Engineer: The only tryptophan in RelE, a bacterial addiction module toxin, lies on a strand at the site this 67-residue minibinder is modelled against.

The target sequence is: MEDGPARPLEWVGSSRDDLRGFPDDVQDHIGFALYQAQLGSKHRDAKPLTGLGSGILEVVSDFDANSYRAVYLVRFRDAVYVLHAFQKKSKRGIATPKAEIDLVKRRLKAAEQHYQATYGKGLKR

The starting binder is: SRREELAKELVRIFDLVKKAIKSGNLDELEKYVKKFVEAGKKLGMEGLEEFREQVARFEARIRRMRQ

Folding the sequences together gives this model.
């Protein structure tokens, strides 16, 4: 891992506003996972979100009988993308609901397009 | 590497800040928030909006606990 400046965060869609709506303790918890991603590390409460390709992490933050999640993309050299932040009620099992996965898929495509347009030099040949 | 060691230190300091908040220990909270800021500077995070917002949130908690 190279020593360099922390990668900026790019917020896809409403993800920033959604996160800001969570309880303060949840914002601190998820925010810190994002700082570690910016520095090239992985938070202990983040796990790969499988089935969507490499470099996609989900951090889980439980607070007051509710489960909050954030999904973010660490695949790119020059930026971390926050794809989705949402609340999952504890009574609905542990799996991420299909609607949230579908949104992540759409935002992943948007993040890939934005990265190419904004950071340009990261295209693989 | 030195960056990886500093990032681990930042994790430990963040955990100490959270513990100080839970325990209501204002002296520890002030101490560890100062250390959090210092570690972020060493990692080059001082100019990042998200880092500054986190520091502001911690400082707001200190003000609330003083009341």
């Amino acid at each position: 891992m190279e020593d360099g400046p922390a990668r900026p965060l790019e917020w896809v869609g409403s993800s920033r506003d959604d996160l800001r709506g969570f309880p303060d303790d949840v914002q601190d918890h998820i925010g810190f996972a994002l700082y570690q991603a910016q520095l090239g590390s992985k938070h202990r409460d983040a796990k790969p979100l499988t089935g969507l390709g490499s470099g996609i992490l989900e951090v889980v933050s439980d607070f007051d009988a509710n489960s909050y999640r954030a999904v973010y993309l660490v695949r790119f050299r020059d930026a971390v993308y926050v794809l989705h932040a949402f609340q999952k009620k504890s009574k609905r099992g542990i799996a991420t609901p299909k609607a949230e996965i579908d949104l992540v898929k759409r935002r992943l495509k948007a993040a890939e397009q934005h990265y190419q347009a904004t950071y340009g030099k990261g295209l693989k040949r | 590497s030195r960056r990886e060691e500093l990032a681990k230190e930042l994790v430990r300091i963040f955990d100490l800040v959270k513990k100080a908040i839970k325990s209501g220990n204002l002296d520890e909270l002030e101490k560890y928030v100062k250390k959090f800021v210092e570690a972020g500077k060493k990692l080059g995070m001082e100019g990042l909006e998200e880092f500054r917002e986190q520091v502001a949130r911690f400082e707001a908690r200190i003000r609330r606990m003083r009341q």

How do they fit together?

Analyst: Every structure and binding outcome here is an in silico prediction, with outcomes taken from a model's score for the interface rather than from measurement. That tryptophan, target W11, hydrogen-bonds with E50 on the binder's third helix. Binder L10, V11 and F14, on helix 1, gather around target F32, while binder L43 and M45 rest against target L39. Each variant is made from, and compared with, the best design so far, the baseline.

Engineer: What happens with S1K at the binder's N-terminus and R3F in helix 1?

Analyst: The pair is predicted to weaken binding. S1 only grazes target D3, but R3 lies against target D3 and L39 and hydrogen-bonds to the G4 backbone. A phenylalanine side chain cannot make that bond, which may matter, though the variant has no reliable pose and the mutations are not separated.

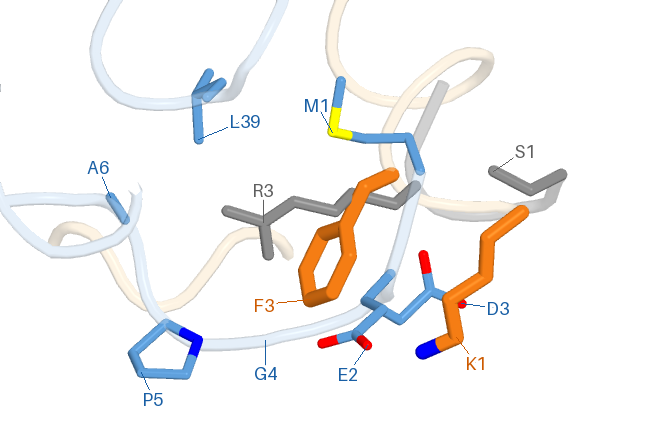
S1K and R3F are overlaid on the baseline pose near target D3, G4 and L39, with old side chains gray, new ones orange and target residues blue. The close-ups each come from a single predicted structure, whose polar contacts are dashed; the text follows the consensus of the predictions, so the two can differ.

Engineer: How about E49D and R61L, both in helix 3?

Analyst: This variant underperforms in silico. In the baseline, E49 forms a salt bridge with target R16, and R61 brushes target D24. Aspartate shortens the reach and leucine removes a charge, but with the binder's placement uncertain, either could be responsible.

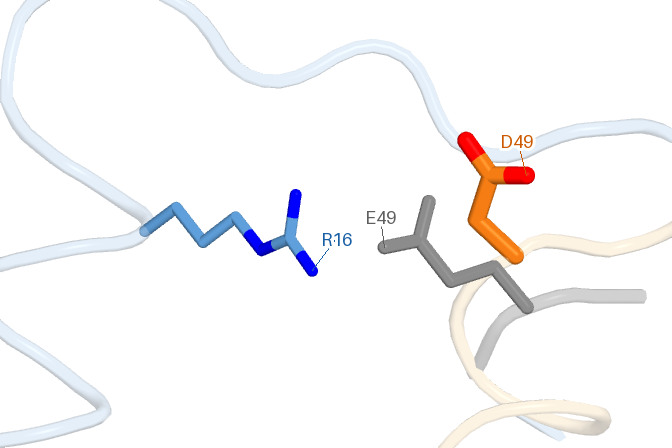
E49D is shown with target R16.

Engineer: And D15I in helix 1 with R57E in helix 3?

Analyst: Predicted binding is about level, so the baseline stays. The salt bridges from D15 to target R44 and from R57 to target D28 vanish, and binder Q54 loses its contacts with target D28 and Y35. The contacts do not explain why those losses cost so little.

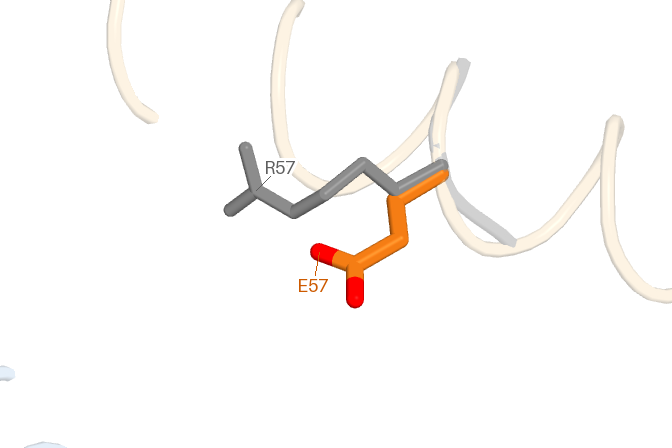
R57E is shown with the old binder laid onto the new pose and no target residue near enough to draw.

Engineer: What do L43M in helix 2 and R61H in helix 3 do?

Analyst: Their predicted effect is negative. L43 normally sits against target L39, with R61 at the fringe of target D24, and the variant cannot be placed with confidence. Flexible methionine may fit less snugly than leucine, but its effect is entangled with the loss of arginine.

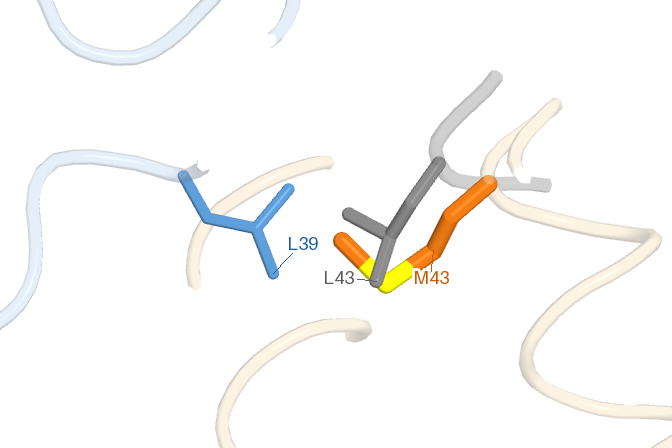
L43M appears beside target L39.

Engineer: What about K18L in helix 1 and M45V in the loop after helix 2?

Analyst: That makes a poorer predicted binder. M45 leans on target Y35 and L39, whereas K18 hardly reaches target D25 and D28. Valine may be too short for that hydrophobic patch, although no dependable pose supports this and K18L could contribute.

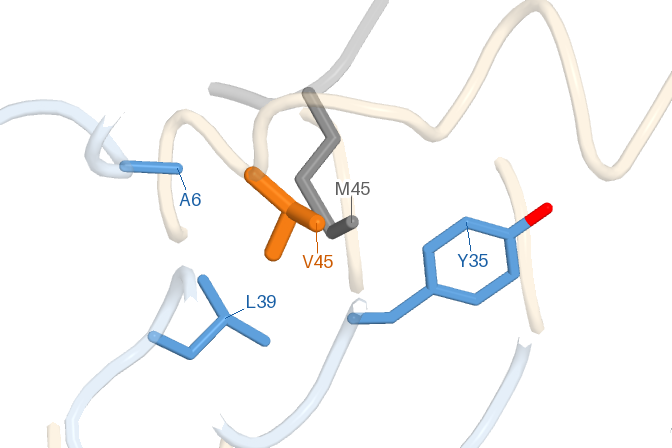
M45V is overlaid on the baseline pose with target A6, Y35 and L39.

Engineer: Suppose the only mutation is F14K, in helix 1.

Analyst: It is inferior by the score. F14 presses against target D28 and F32, and with lysine there is no trustworthy pose. Lysine could in principle pair with that aspartate, so the result suggests that the ring's packing is worth more than a complementary charge.

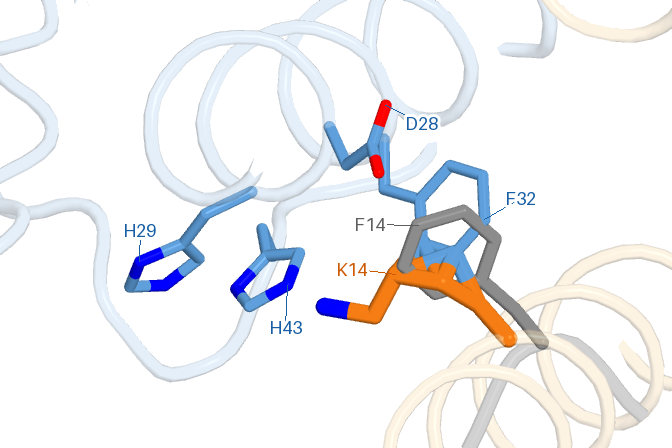
F14K is shown among target D28, H29, F32 and H43.

Engineer: Where do E4Q in helix 1 and E50D in helix 3 leave things?

Analyst: Essentially unchanged by the score, and neither is kept. Position 4 loses a faint contact with target M1. D50 preserves glutamate's packing against target L9 and W11 and its hydrogen bonds to W11 and Y35. It adds a salt bridge to target R16, and binder R64 gains one to target D24, without evident benefit.

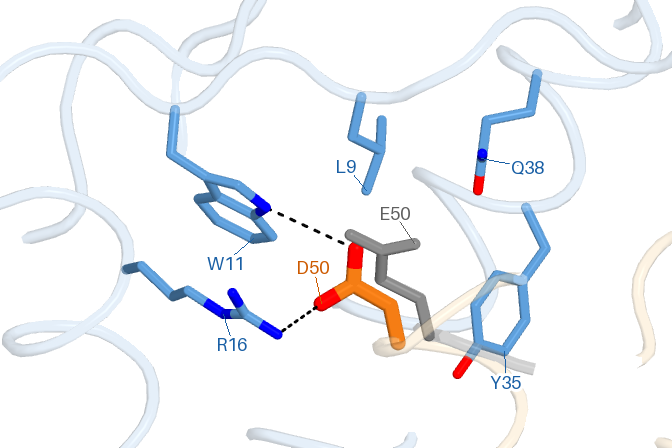
E50D is shown with target L9, W11, R16 and Y35.

Engineer: Does E53D, in helix 3, change anything?

Analyst: The predicted effect is neutral, so E53 stays. Glutamate pairs with target R16 and R20, while the shorter aspartate reaches only R16. The link to R20 appears dispensable in this baseline.

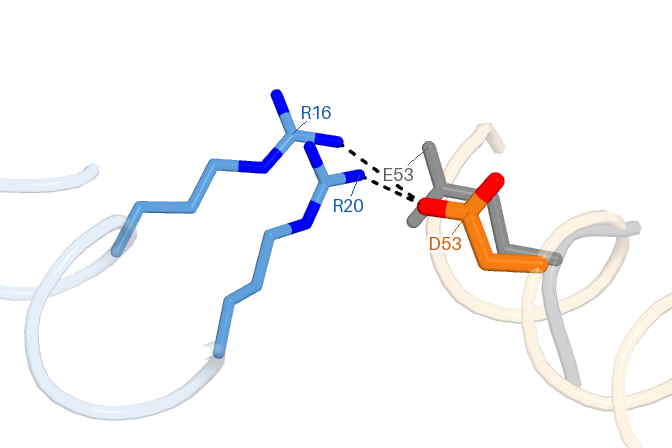
E53D appears with target R16 and R20.

Engineer: How do R3T and F14Y fare together in helix 1?

Analyst: They are predicted to weaken binding. No clear pose emerges. Threonine may fall short of arginine's contacts with target D3, G4 and L39, while tyrosine brings a hydroxyl to the packing at target D28 and F32. Neither can be singled out.

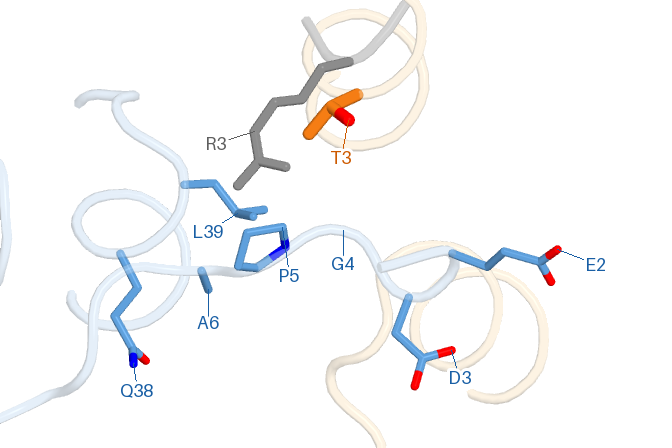
R3T is shown near target D3, G4 and L39.

Engineer: And R3E alone?

Analyst: It underperforms in silico, which implicates position 3 directly. Its placement is unresolved, but glutamate would put negative charge beside target D3, and it cannot donate arginine's hydrogen bond to the target G4 backbone. Losing that long, positive donor could also account for the phenylalanine and threonine variants.

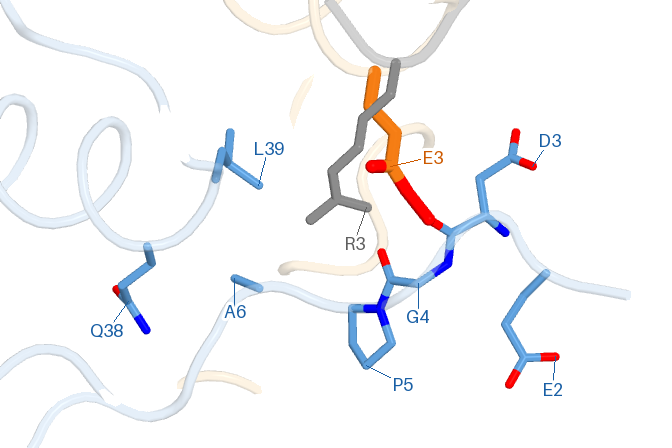
R3E is shown with target E2, D3, G4 and L39.

Engineer: What comes of L10I in helix 1 with M45L in the loop?

Analyst: The score is much the same, and the baseline holds. Close packing relaxes to glancing contact, for I10 at target F32 and for L45 at target L39, and position 45 no longer meets target Y35. Keeping similarly sized hydrophobic side chains may be enough here.

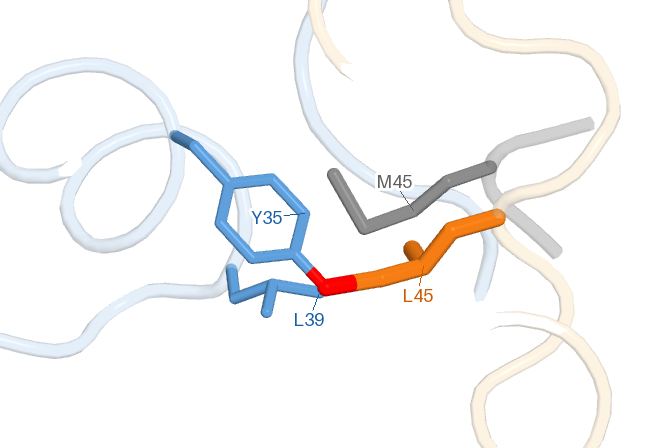
M45L appears beside target Y35 and L39.

Engineer: Back in helix 1, what does F14R do?

Analyst: Its predicted effect is negative. As with lysine, the model finds no convincing arrangement to replace the packing against target D28 and F32. Both results suggest that a flexible, charged side chain is a poor substitute for the phenyl ring.

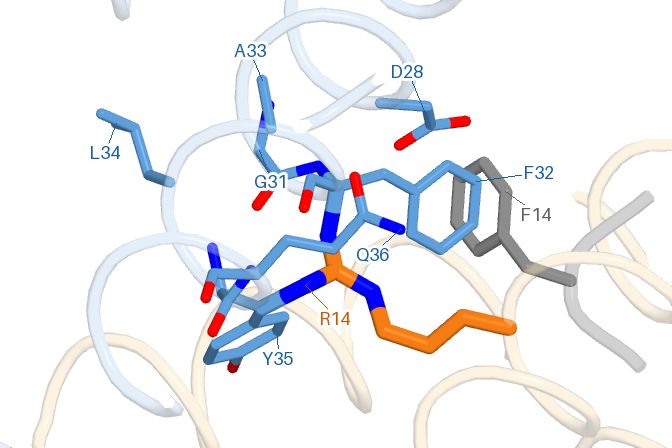
F14R is shown with target D28, G31, F32 and Y35.

Engineer: What about V11L and K18H, along the same helix?

Analyst: They roughly tie with the baseline in silico and are not carried forward. L11 keeps valine's contact with target F32 but loses Q36, while H18 settles against target D28, which lysine only skims. The gain and loss may offset each other, or both may be minor.

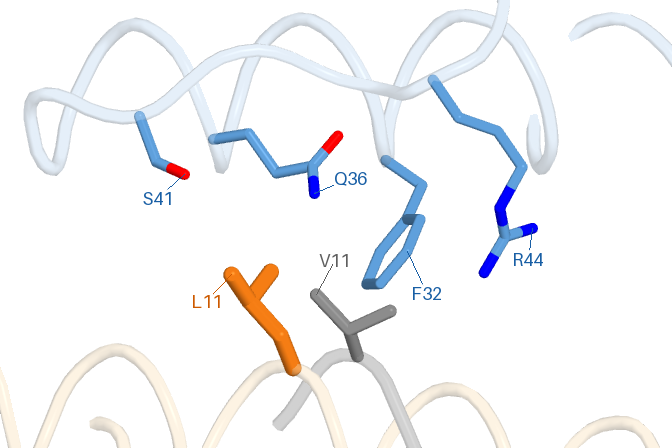
V11L is shown with target F32, Q36, S41 and R44.

Engineer: How does R61M, in helix 3, do by itself?

Analyst: It gives a poorer predicted binder, with no secure pose. R61 makes only marginal contact with target D24, so direct contacts do not explain this. Longer-range attraction to the target's acidic D24, D25 and D28 is one possibility, consistent with the variants carrying leucine or histidine here.

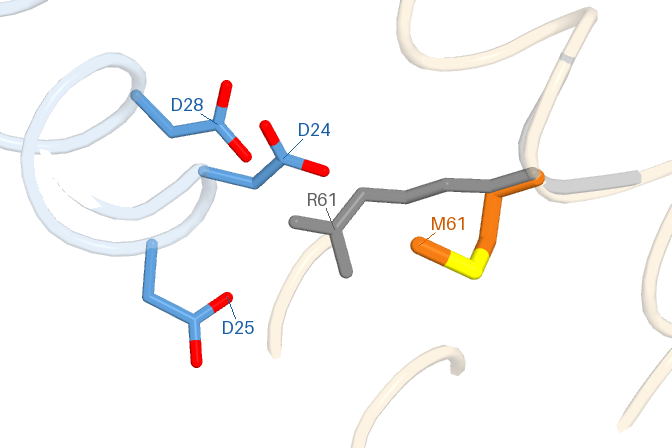
R61M is overlaid on the baseline pose near target D24, D25 and D28.

Engineer: And A7I, in helix 1?

Analyst: It is predicted to strengthen binding greatly, and becomes the baseline. Alanine scarcely reaches target L39, whereas isoleucine nestles against both L39 and S41. The larger, branched side chain probably fills space that a methyl group leaves open, burying more of the target's hydrophobic surface.

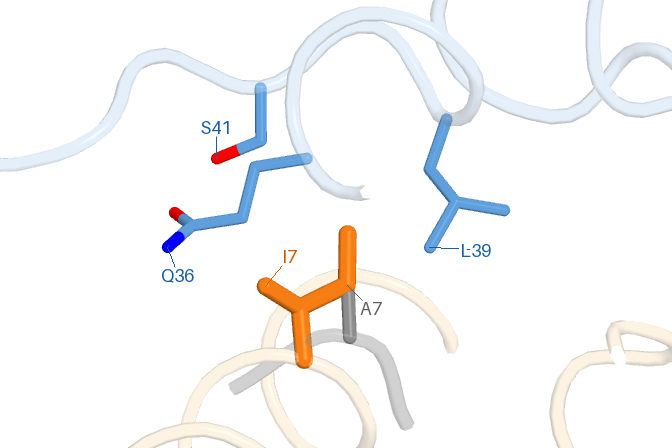
A7I is shown with target Q36, L39 and S41.

Engineer: On that baseline, what do M45L in the loop and F51Y in helix 3 do?

Analyst: The variant outperforms it in silico by a wide margin, so both mutations join A7I. L45 keeps methionine's packing against target Y35 and L39, and Y51 lies against target Y35, which phenylalanine only brushes. Tyrosine's hydroxyl may suit a partly exposed aromatic patch.

The surroundings shift too. Binder L48 meets target Q38, and target W11 gains a hydrogen bond from E49 and packing from E50. Meanwhile, binder I7 lets go of target S41, E50 of target L9, and E53 of target R16. M45L is neutral alongside L10I, but that is a different background, so the credit belongs to the pair.

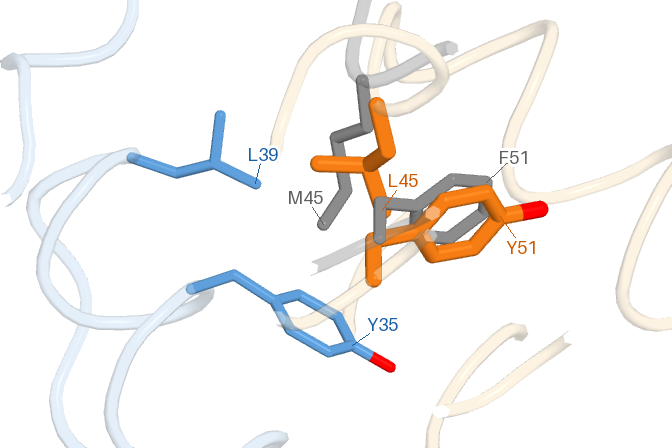
M45L and F51Y are shown with target Y35 and L39.

Engineer: What is the result of D15Q in helix 1 with R57L in helix 3?

Analyst: It is far inferior by the score and cannot be positioned reliably. D15 pairs with target R44. In this baseline R57, despite lying near the like-charged target R20, rests on target D24 and Q27, hydrogen-bonds to Q27 and forms a salt bridge with D28. Leucine cannot supply those polar bonds. That richer network may be why these positions seem more sensitive than with D15I and R57E, though the substitutions also differ.

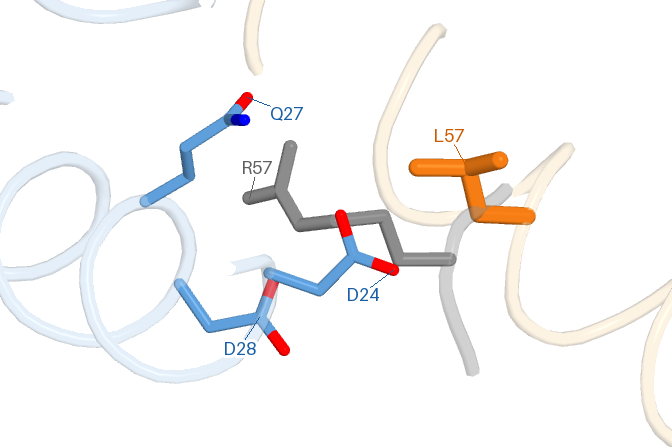
R57L is shown with target D24, Q27 and D28.

Engineer: What does I7V do in helix 1?

Analyst: Predicted binding hardly moves, and isoleucine stays. I7 now sits against target Q36 and L39, while valine only lightly touches those and S41. A branched side chain larger than alanine may suffice, but the contacts alone do not explain the tie, and the surrounding binder has changed since alanine was here.

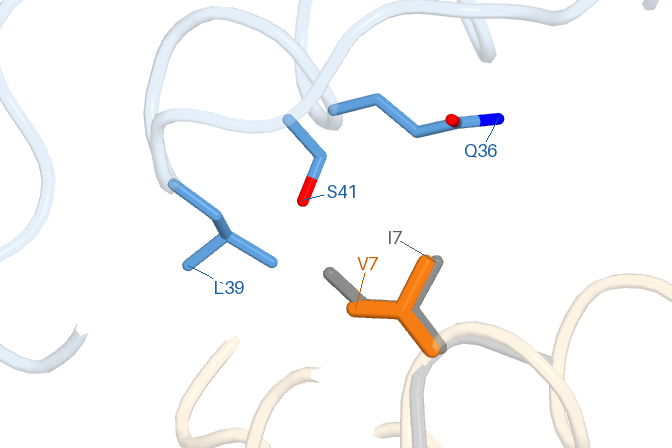
I7V appears with target Q36, L39 and S41.

Engineer: And R3Y in helix 1 with R57G in helix 3?

Analyst: The predicted effect is strongly negative. Y3 still touches target D3 but loses arginine's hydrogen bonds and its packing against target L39. G57 makes no lasting contact, and glycine can also destabilize a helix. Binder E49 loses its bond to target W11, and E50 leaves target G31 and L34. Binder I7 regains target S41, and E53 its salt bridges to target R16 and R20, apparently without compensating. Either mutation could drive the decline.

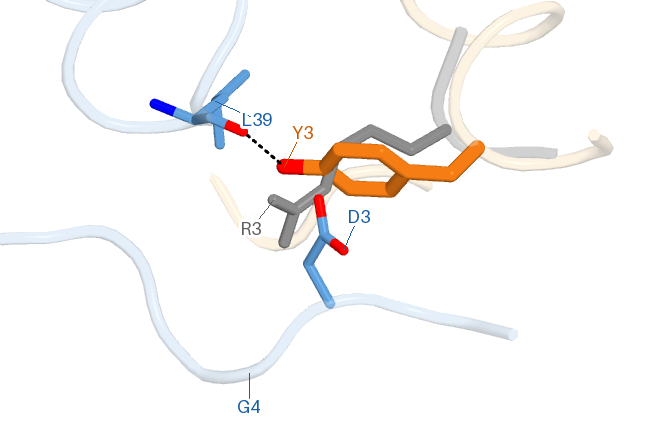
R3Y is shown with target D3, G4 and L39.

Engineer: Which design comes out best overall?

Analyst: The one carrying A7I, M45L and F51Y, a far better predicted binder than the start, with a confidently modelled interface.

Its sequence is: SRREELIKELVRIFDLVKKAIKSGNLDELEKYVKKFVEAGKKLGLEGLEEYREQVARFEARIRRMRQ

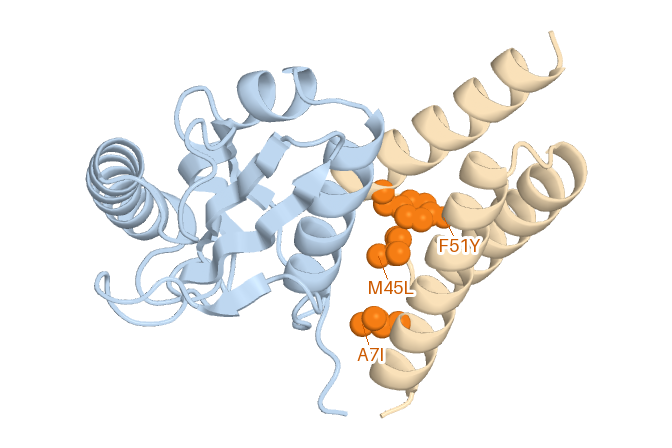
The whole final complex is shown with the target pale blue, the binder pale orange and the side chains that differ from the start as orange spheres.

Engineer: So what does this target want from a binder?

Analyst: The predictions favor a well-filled hydrophobic center. That means a branched aliphatic residue at binder position 7 against target L39, leucine at 45 together with tyrosine at 51 around target Y35, and phenylalanine at 14 against target F32, flanked by aliphatic residues at 10 and 11.

Around that center they favor complementary polar groups. Arginine at binder position 3 bonds to the backbone of the target's N-terminal loop, and arginine at 57 engages target Q27 and D28, although the evidence for 57 comes only from paired mutations. Acidic residues at binder 49 and 50 meet target W11, R16 and R20. Shortening the acids at 50 or 53 is tolerated in the starting design, without predicted gain.

The predictions argue against a positive charge at binder position 14 or a negative one at 3, and against stripping the polar side chain from 57 once its network has formed. They also favor keeping arginine at 61, however little direct contact it makes.